# Fitting a nanobody to a helix and a strand edge

How can a binder cover oily side chains when charged ones surround them? This site on a DUF2513 domain-containing protein from Planctomycetota mixes both, beside a strand whose backbone offers hydrogen bonds. Burying the oily surface pays only if the polar groups keep partners or reach water.

Target: MKRDMVLVRKLLEFIEAKGARLFKGSIQIEGYEREQITLHLYLLADAGFIELGQDTLADKGPLVLTWKGCDYLDELKAQDRK

Starting nanobody: QVQLVETGGGLVQAGGSLRLSCAASGSTSSLKEVGWFRQAPGKEREFVATILLRLGVLYYADSVKGRFTISRDNGKNMVYLQMHSLKPEDTAIYYCAADRSTKRLFSDDADYWGQGTQVTVSS

Here is the predicted structure of the unmutated complex.
């Protein structure tokens, strides 16, 4: 499976806006399958950009940007004027 | 200035379906998020669902997950809430809300609110 960098950006922006240490509820994204979304959340956690709890997606738990995730998102935003 | 008008409320039996519409008018290009809240008598207003317009991210409260679908028609400045498998507990006034930021979703505080539409689910 190839990483989708548009989806990565959307997820980071969503977590910046709505993330919480006790995140609950469900997420869908227009144009993306649930499996794609789940996989990219795990990829972002593996890369150290987000904290994703073992039960966050199944029930509730942490979903927040790490310091590295904040910095990476800031870099992506800085590129918008190119 | 943005005006929001909800339509589509009514009386429906448990297990039934209903679609609410939110028509936005005015300076709608400033909006970044549109969502639905509800308030039952004697209870605090609670979040139902939202769409982050630029991202296309849809987010639902646990209580409506799998039963309600938020959607939009970009060309008509319309946001919808399709409700299925309705329960008496869904009885409430449903409000459309819109905000020029994405930071106030969980607070009961948005820039613009509609007047609400009543949904009554009878058992």
């Amino acid at each position: 499976m190839k990483r989708d960098m548009v989806l990565v950006r959307k997820l980071l922006e969503f977590i910046e806006a709505k993330g919480a240490r006790l995140f609950k509820g469900s997420i869908q994204i227009e144009g993306y399958e649930r499996e794609q979304i789940t996989l990219h959340l795990y990829l972002l956690a593996d890369a150290g950009f987000i904290e994703l709890g073992q039960d966050t997606l199944a029930d509730k738990g942490p979903l927040v940007l790490t310091w590295k995730g904040c910095d990476y998102l800031d870099e992506l935003k800085a590129q918008d004027r190119k | 200035q943005v005006q929001l008008v909800e339509t589509g409320g009514g009386l429906v039996q448990a297990g039934g379906s209903l679609r609410l519409s939110c028509a936005a008018s005015g300076s709608t290009s400033s909006l970044k998020e549109v969502g639905w809240f509800r308030q039952a008598p004697g209870k605090e207003r609670e979040f139902v669902a939202t769409i982050l317009l630029r991202l296309g991210v849809l987010y639902y409260a646990d209580s409506v997950k799998g039963r309600f679908t938020i959607s939009r028609d970009n060309g008509k400045n319309m946001v919808y809430l399709q409700m299925h498998s309705l329960k008496p507990e869904d009885t409430a006034i449903y409000y459309c809300a819109a905000d020029r930021s994405t930071k106030r979703l969980f607070s009961d505080d948005a820039d613009y609110w509609g007047q609400g539409t009543q949904v009554t689910v009878s058992s």

Structures and outcomes alike are computed, not measured. Numbering is sequential along each chain, with no antibody scheme. Every edit is in the nanobody, and each mutant is compared with the parent, the best design so far, which stays in place unless a mutant is carried forward.

## 1. Does L58I improve, impair or maintain binding?

It likely impairs it. Either side chain at this CDR2 position rests on target Q28 and keeps the backbone hydrogen bond to it. The neighbouring binder residue Y59 slips off target S26, but the contacts explain little else.

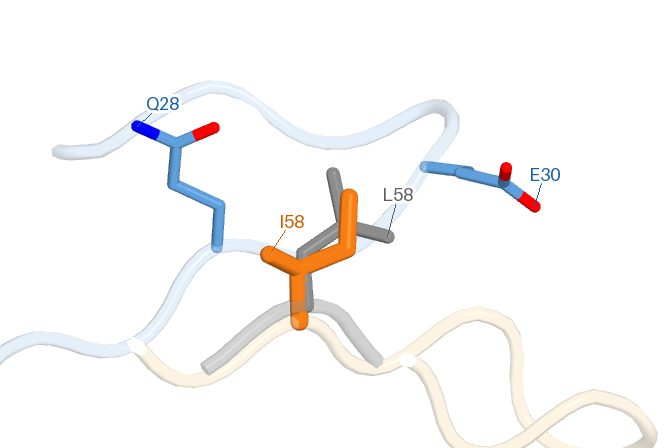
L58I near target Q28 and E30, with the old side chain gray, the new one orange and target residues blue. Dashes in these pictures mark polar contacts in a single prediction; the discussion ignores those that don't recur across predictions.

## 2. Is L52V+V57I+L105T a neutral change?

No, it is predicted to be detrimental. In CDR2, I57 covers target F14 and I29 as valine does, while the shorter V52 no longer grazes F14. In CDR3, T105 and F106 leave target K18, and T102 trades its hydrogen bond there for packing. That rearrangement may matter, but no edit is isolated.

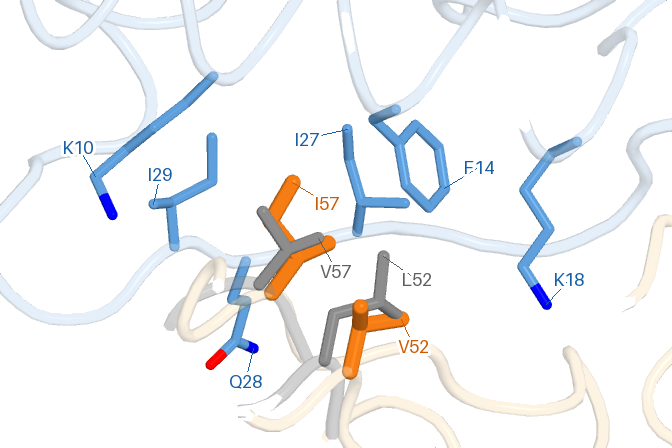
V57I and L52V near target F14, K18 and I29.

## 3. Would R54Q+G56N+Y59E disrupt binding?

Yes, severely, in the prediction, and no reliable pose emerges. These CDR2 edits remove the charge paired with target E13, add bulk beside target E30, and replace a ring lying on target F14 and F23 with a carboxylate. Burying that charge is one plausible cost.

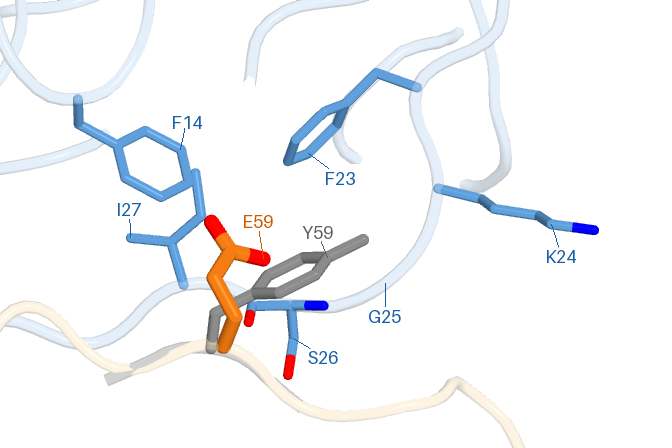
Y59E laid onto the parent's pose, near target F14, F23 and K24.

## 4. Is G56L likely to help, hurt or do neither?

It likely hurts greatly, leaving the binder's placement uncertain. The parent's G56 bonds backbone to backbone with target E30. Glycine adopts angles that other residues resist, which this turn may need.

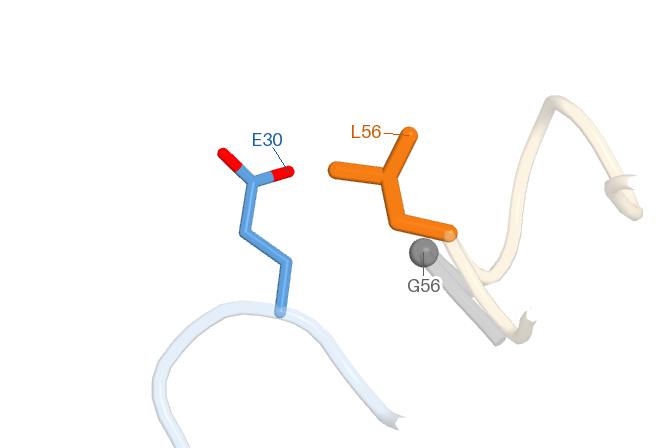
G56L beside target E30.

## 5. Is G56L+V57I+Y59I neutral for binding?

No, predicted binding falls, though less than with G56L alone. L56 loses the backbone bond to target E30, and framework R72 loses its salt bridge to the same residue. I57 keeps valine's contacts. I59 reaches target F14 and K18 but gives up tyrosine's hold on the loop from F23 to G25. Why the loss is milder is unclear.

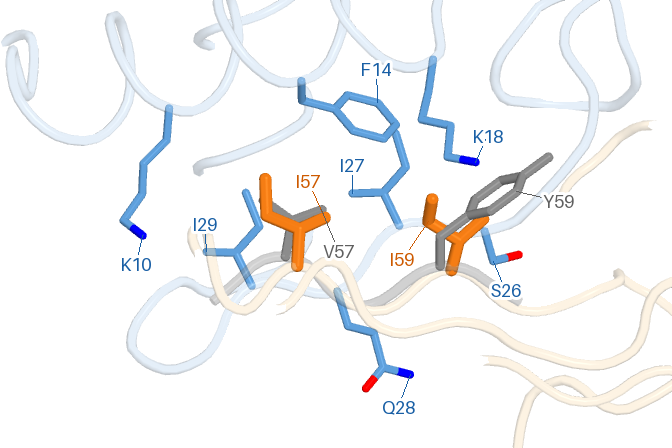
Y59I and V57I near target F14, K18 and I29.

## 6. Would L58G disturb binding?

Yes, binding is expected to weaken. Glycine keeps the backbone bond to target Q28 but has no side chain to lay against it. Framework Y60 gains a hydrogen bond to Q28, while G56 loses its bond to target E30, suggesting that leucine helps steady the paired strands.

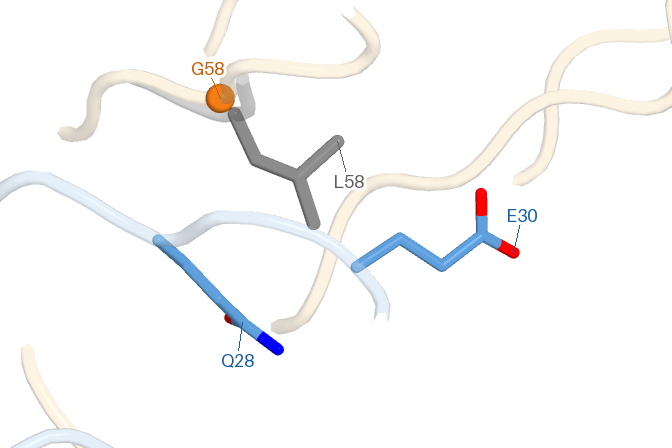
L58G near target Q28 and E30.

## 7. Does V57Y strengthen, weaken or preserve binding?

It likely weakens it sharply, with no dependable pose. The parent's V57 nestles against target F14 and I29. Isoleucine makes the same contacts in earlier mutants, so the space probably admits a small branched group but not a ring.

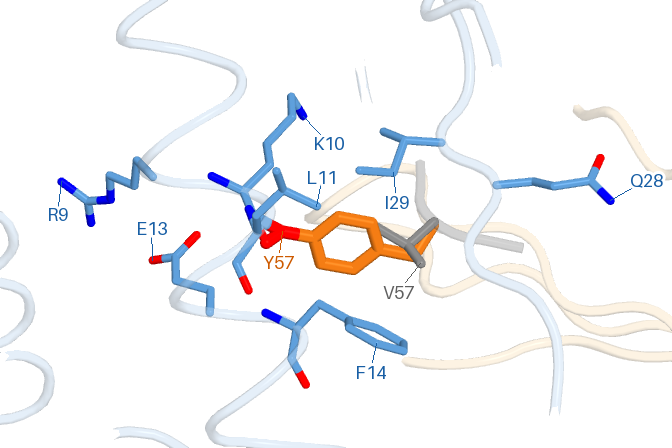
V57Y among target K10, F14 and I29.

## 8. Is L52I+R54Y a neutral pair?

Yes, it is predicted to be about neutral. I52 sits more firmly on target F14 and K18 than leucine does. Y54 only brushes target E13, giving up arginine's salt bridge but also its closeness to the positive target R9.

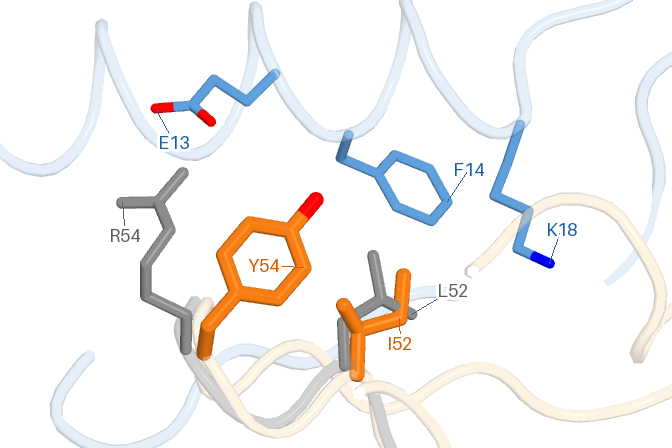
L52I and R54Y near target E13, F14 and K18.

## 9. Would I51F+L55N+L58D disrupt binding?

Yes, the predicted loss is large and the pose is uncertain. In the parent's CDR2, L55 lies against target K10 and E13, and L58 against Q28. Polar replacements may cover those side chains poorly, and F51 adds bulk near target E30. Their effects cannot be separated.

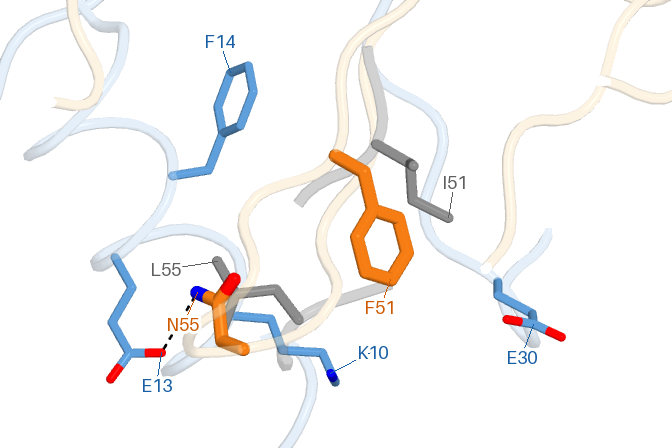
L55N and I51F near target K10, E13 and E30.

## 10. Does R54K+L55R+T102E improve, impair or maintain binding?

It likely impairs it badly, and no convincing complex forms. K54 retains the positive charge, but R55 brings another toward target K10. E102 might seem a partner for target K18, which the parent's T102 binds through its backbone, yet this combination shows no benefit.

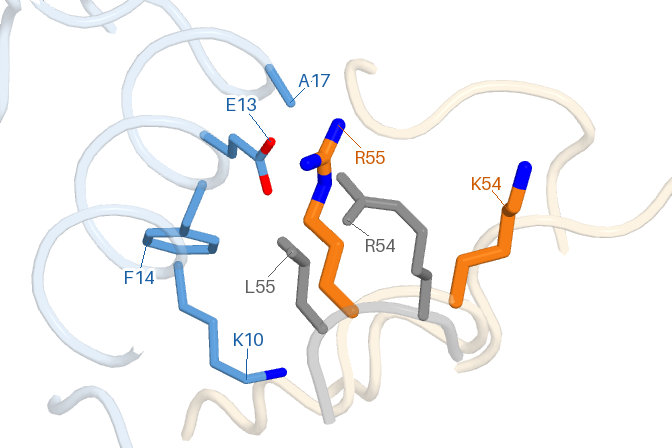
L55R and R54K near target K10, E13 and F14.

## 11. Is L52Y a neutral edit?

No, it is modelled as detrimental. Leucine only skims target F14 and K18, whereas tyrosine packs against K18 and hydrogen-bonds to it. Meanwhile binder Y59 loses target S26, so the larger ring may nudge CDR2 out of place.

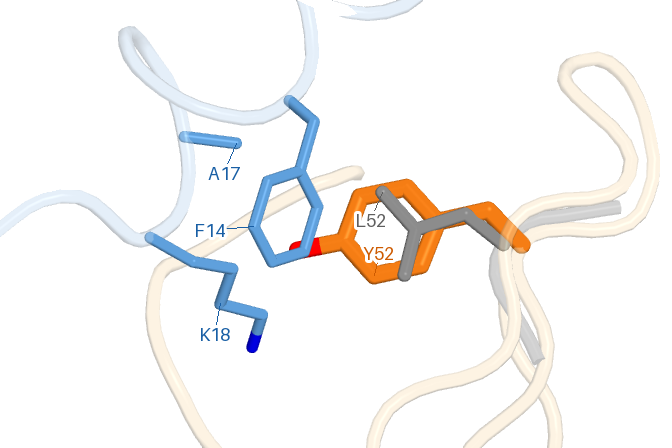
L52Y near target F14, A17 and K18.

## 12. Would I51T+G56P+Y59W upset binding?

Yes, predicted binding drops steeply, without a trustworthy pose. Proline constrains the turn beside target E30 and has no backbone NH to donate. Tryptophan may crowd tyrosine's place by target F14 and F23, and T51 puts a polar group at a marginal contact. Any could contribute.

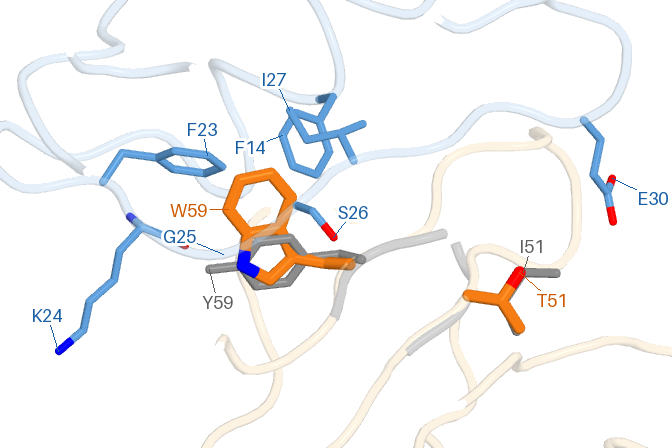
Y59W and I51T laid onto the parent's pose, near target F14, F23 and E30.

## 13. Does L52V+L58V+Y59F help, hurt or preserve binding?

It likely hurts a great deal, and the pose is unresolved. The valines shorten side chains facing target K18 and Q28. Phenylalanine lacks the hydroxyl that bonds to the backbone of target K24. Though each edit looks conservative, together they trim several contacts.

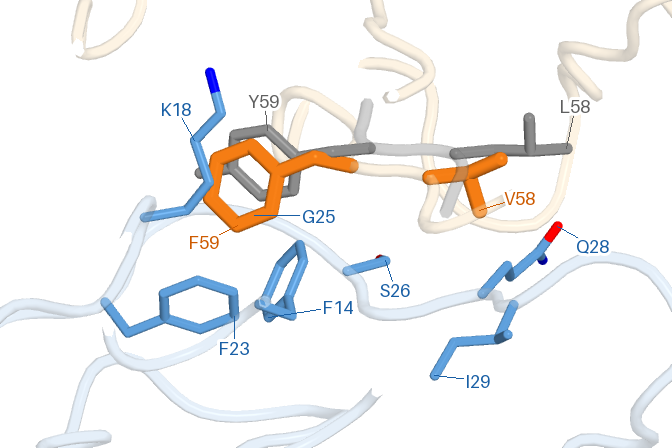
Y59F and L58V near target F14, F23 and Q28.

## 14. Is R54Y neutral by itself?

Yes, predicted binding is about unchanged. Tyrosine makes no lasting contact, so the salt bridge to target E13 appears dispensable. Relief from repulsion by target R9 may offset its loss.

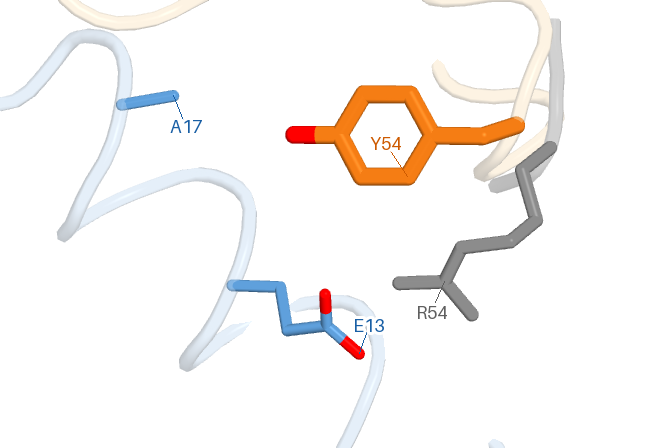
R54Y near target E13 and A17.

## 15. Would R104P disrupt binding?

No, it is predicted to enhance binding, and this mutant becomes the parent. Both residues at this CDR3 position hardly reach target K18. Around them, the backbone hydrogen bond to K18 passes from T102 to K103, T102 packs against K18, and L55 gains target F14. Proline may set the loop's shape, and it also removes a positive charge near a lysine.

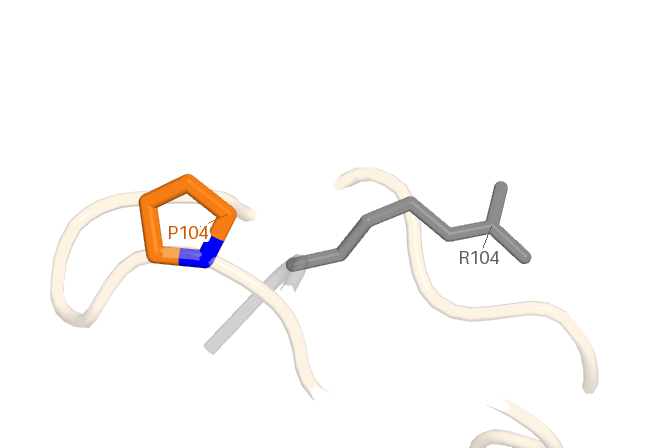
R104P, with the old binder laid onto the new pose and no target residue close enough to be drawn.

## 16. Does L55F+Y59F+L105V improve, impair or maintain binding?

It likely impairs it heavily, with no credible pose. F55 enlarges a leucine fitted against target K10, E13 and F14, while V105 alters only a faint contact with target K18. Y59F again removes the hydroxyl that binds target K24, making it a suspect, though it is never tested alone.

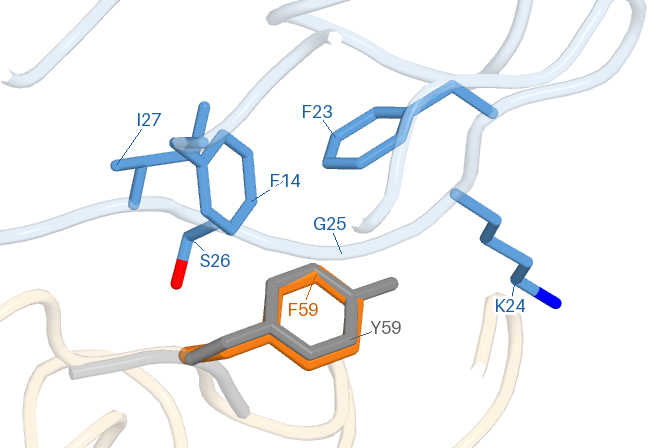
Y59F near target F14, F23 and K24.

## 17. Is L105A+F106V+D111E a neutral change?

No, it is predicted to be beneficial, and it is carried forward. A105 grazes target K18 as leucine does, and positions 106 and 111 have no steady contact before or after. In CDR2, V57 and Y59 gain target I27, while Y59 stops packing against K24 and S26. Smaller CDR3 side chains may let the binder resettle, but the cause is uncertain.

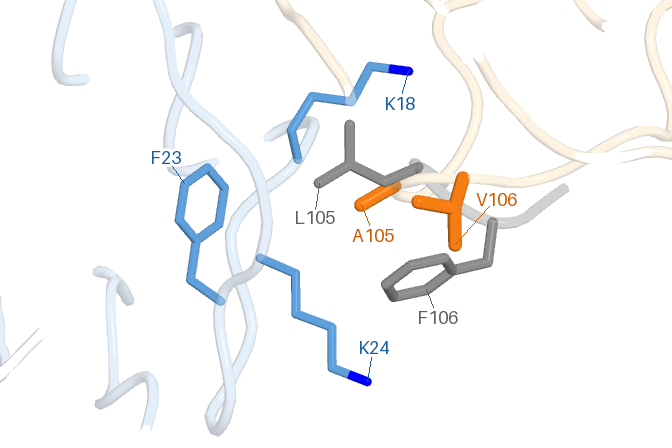
L105A and F106V near target K18, F23 and K24.

## 18. Would T102L+V106Y disrupt binding?

No, binding is expected to improve, and both edits are kept. L102 stays on target A17, a good match for an oily side chain, but leaves K18, which A105 now packs against. Y106 reaches target K24, which valine does not, and a ring suits lysine's hydrocarbon stem. Neither edit can take sole credit.

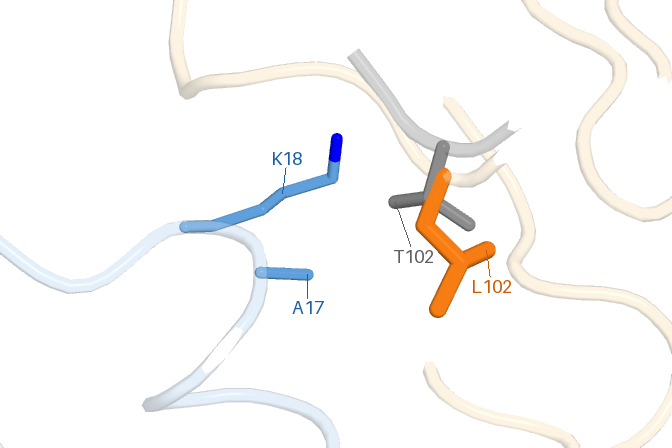
T102L near target A17 and K18.

## What does this target want from a binder?

The best design carries T102L+R104P+L105A+F106Y+D111E, all in CDR3. It is predicted to bind far better than the start, with a confidently modelled interface.

Final nanobody: QVQLVETGGGLVQAGGSLRLSCAASGSTSSLKEVGWFRQAPGKEREFVATILLRLGVLYYADSVKGRFTISRDNGKNMVYLQMHSLKPEDTAIYYCAADRSLKPAYSDDAEYWGQGTQVTVSS

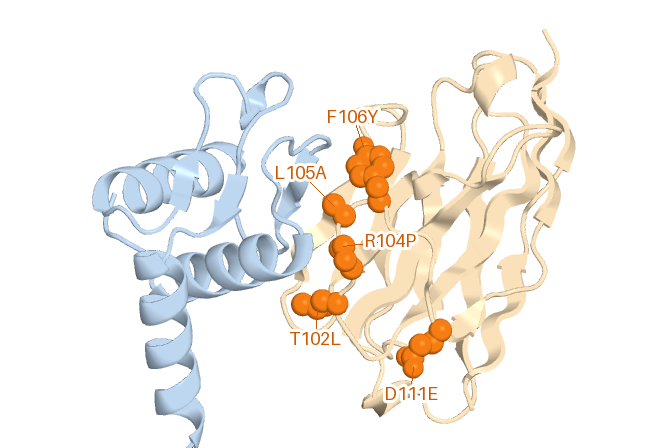
The final complex, with the target pale blue, the binder pale orange and side chains that differ from the start as orange spheres.

The predictions favor an intact CDR2 strand, with binder G56, L58 and Y60 bonded to the backbone of target E30, Q28 and S26. They favor glycine at 56, leucine at 58 and a compact hydrophobic residue at 57 over target F14 and I29. Keeping Y59, whose ring covers target F14 and F23 while its hydroxyl binds K24, also looks prudent, as does keeping L55, though neither is varied alone. Binder E33 and R72 supply salt bridges to target K18 and E30, whereas R54 can give way to tyrosine.

CDR3 offers room for predicted gains: proline at 104 and, in combination, leucine at 102 on target A17, alanine at 105 on K18 and tyrosine at 106 on K24. The predictions argue against tyrosine at 52 or 57, a side chain at 56 and, less certainly, new charges at 55, 58 or 59.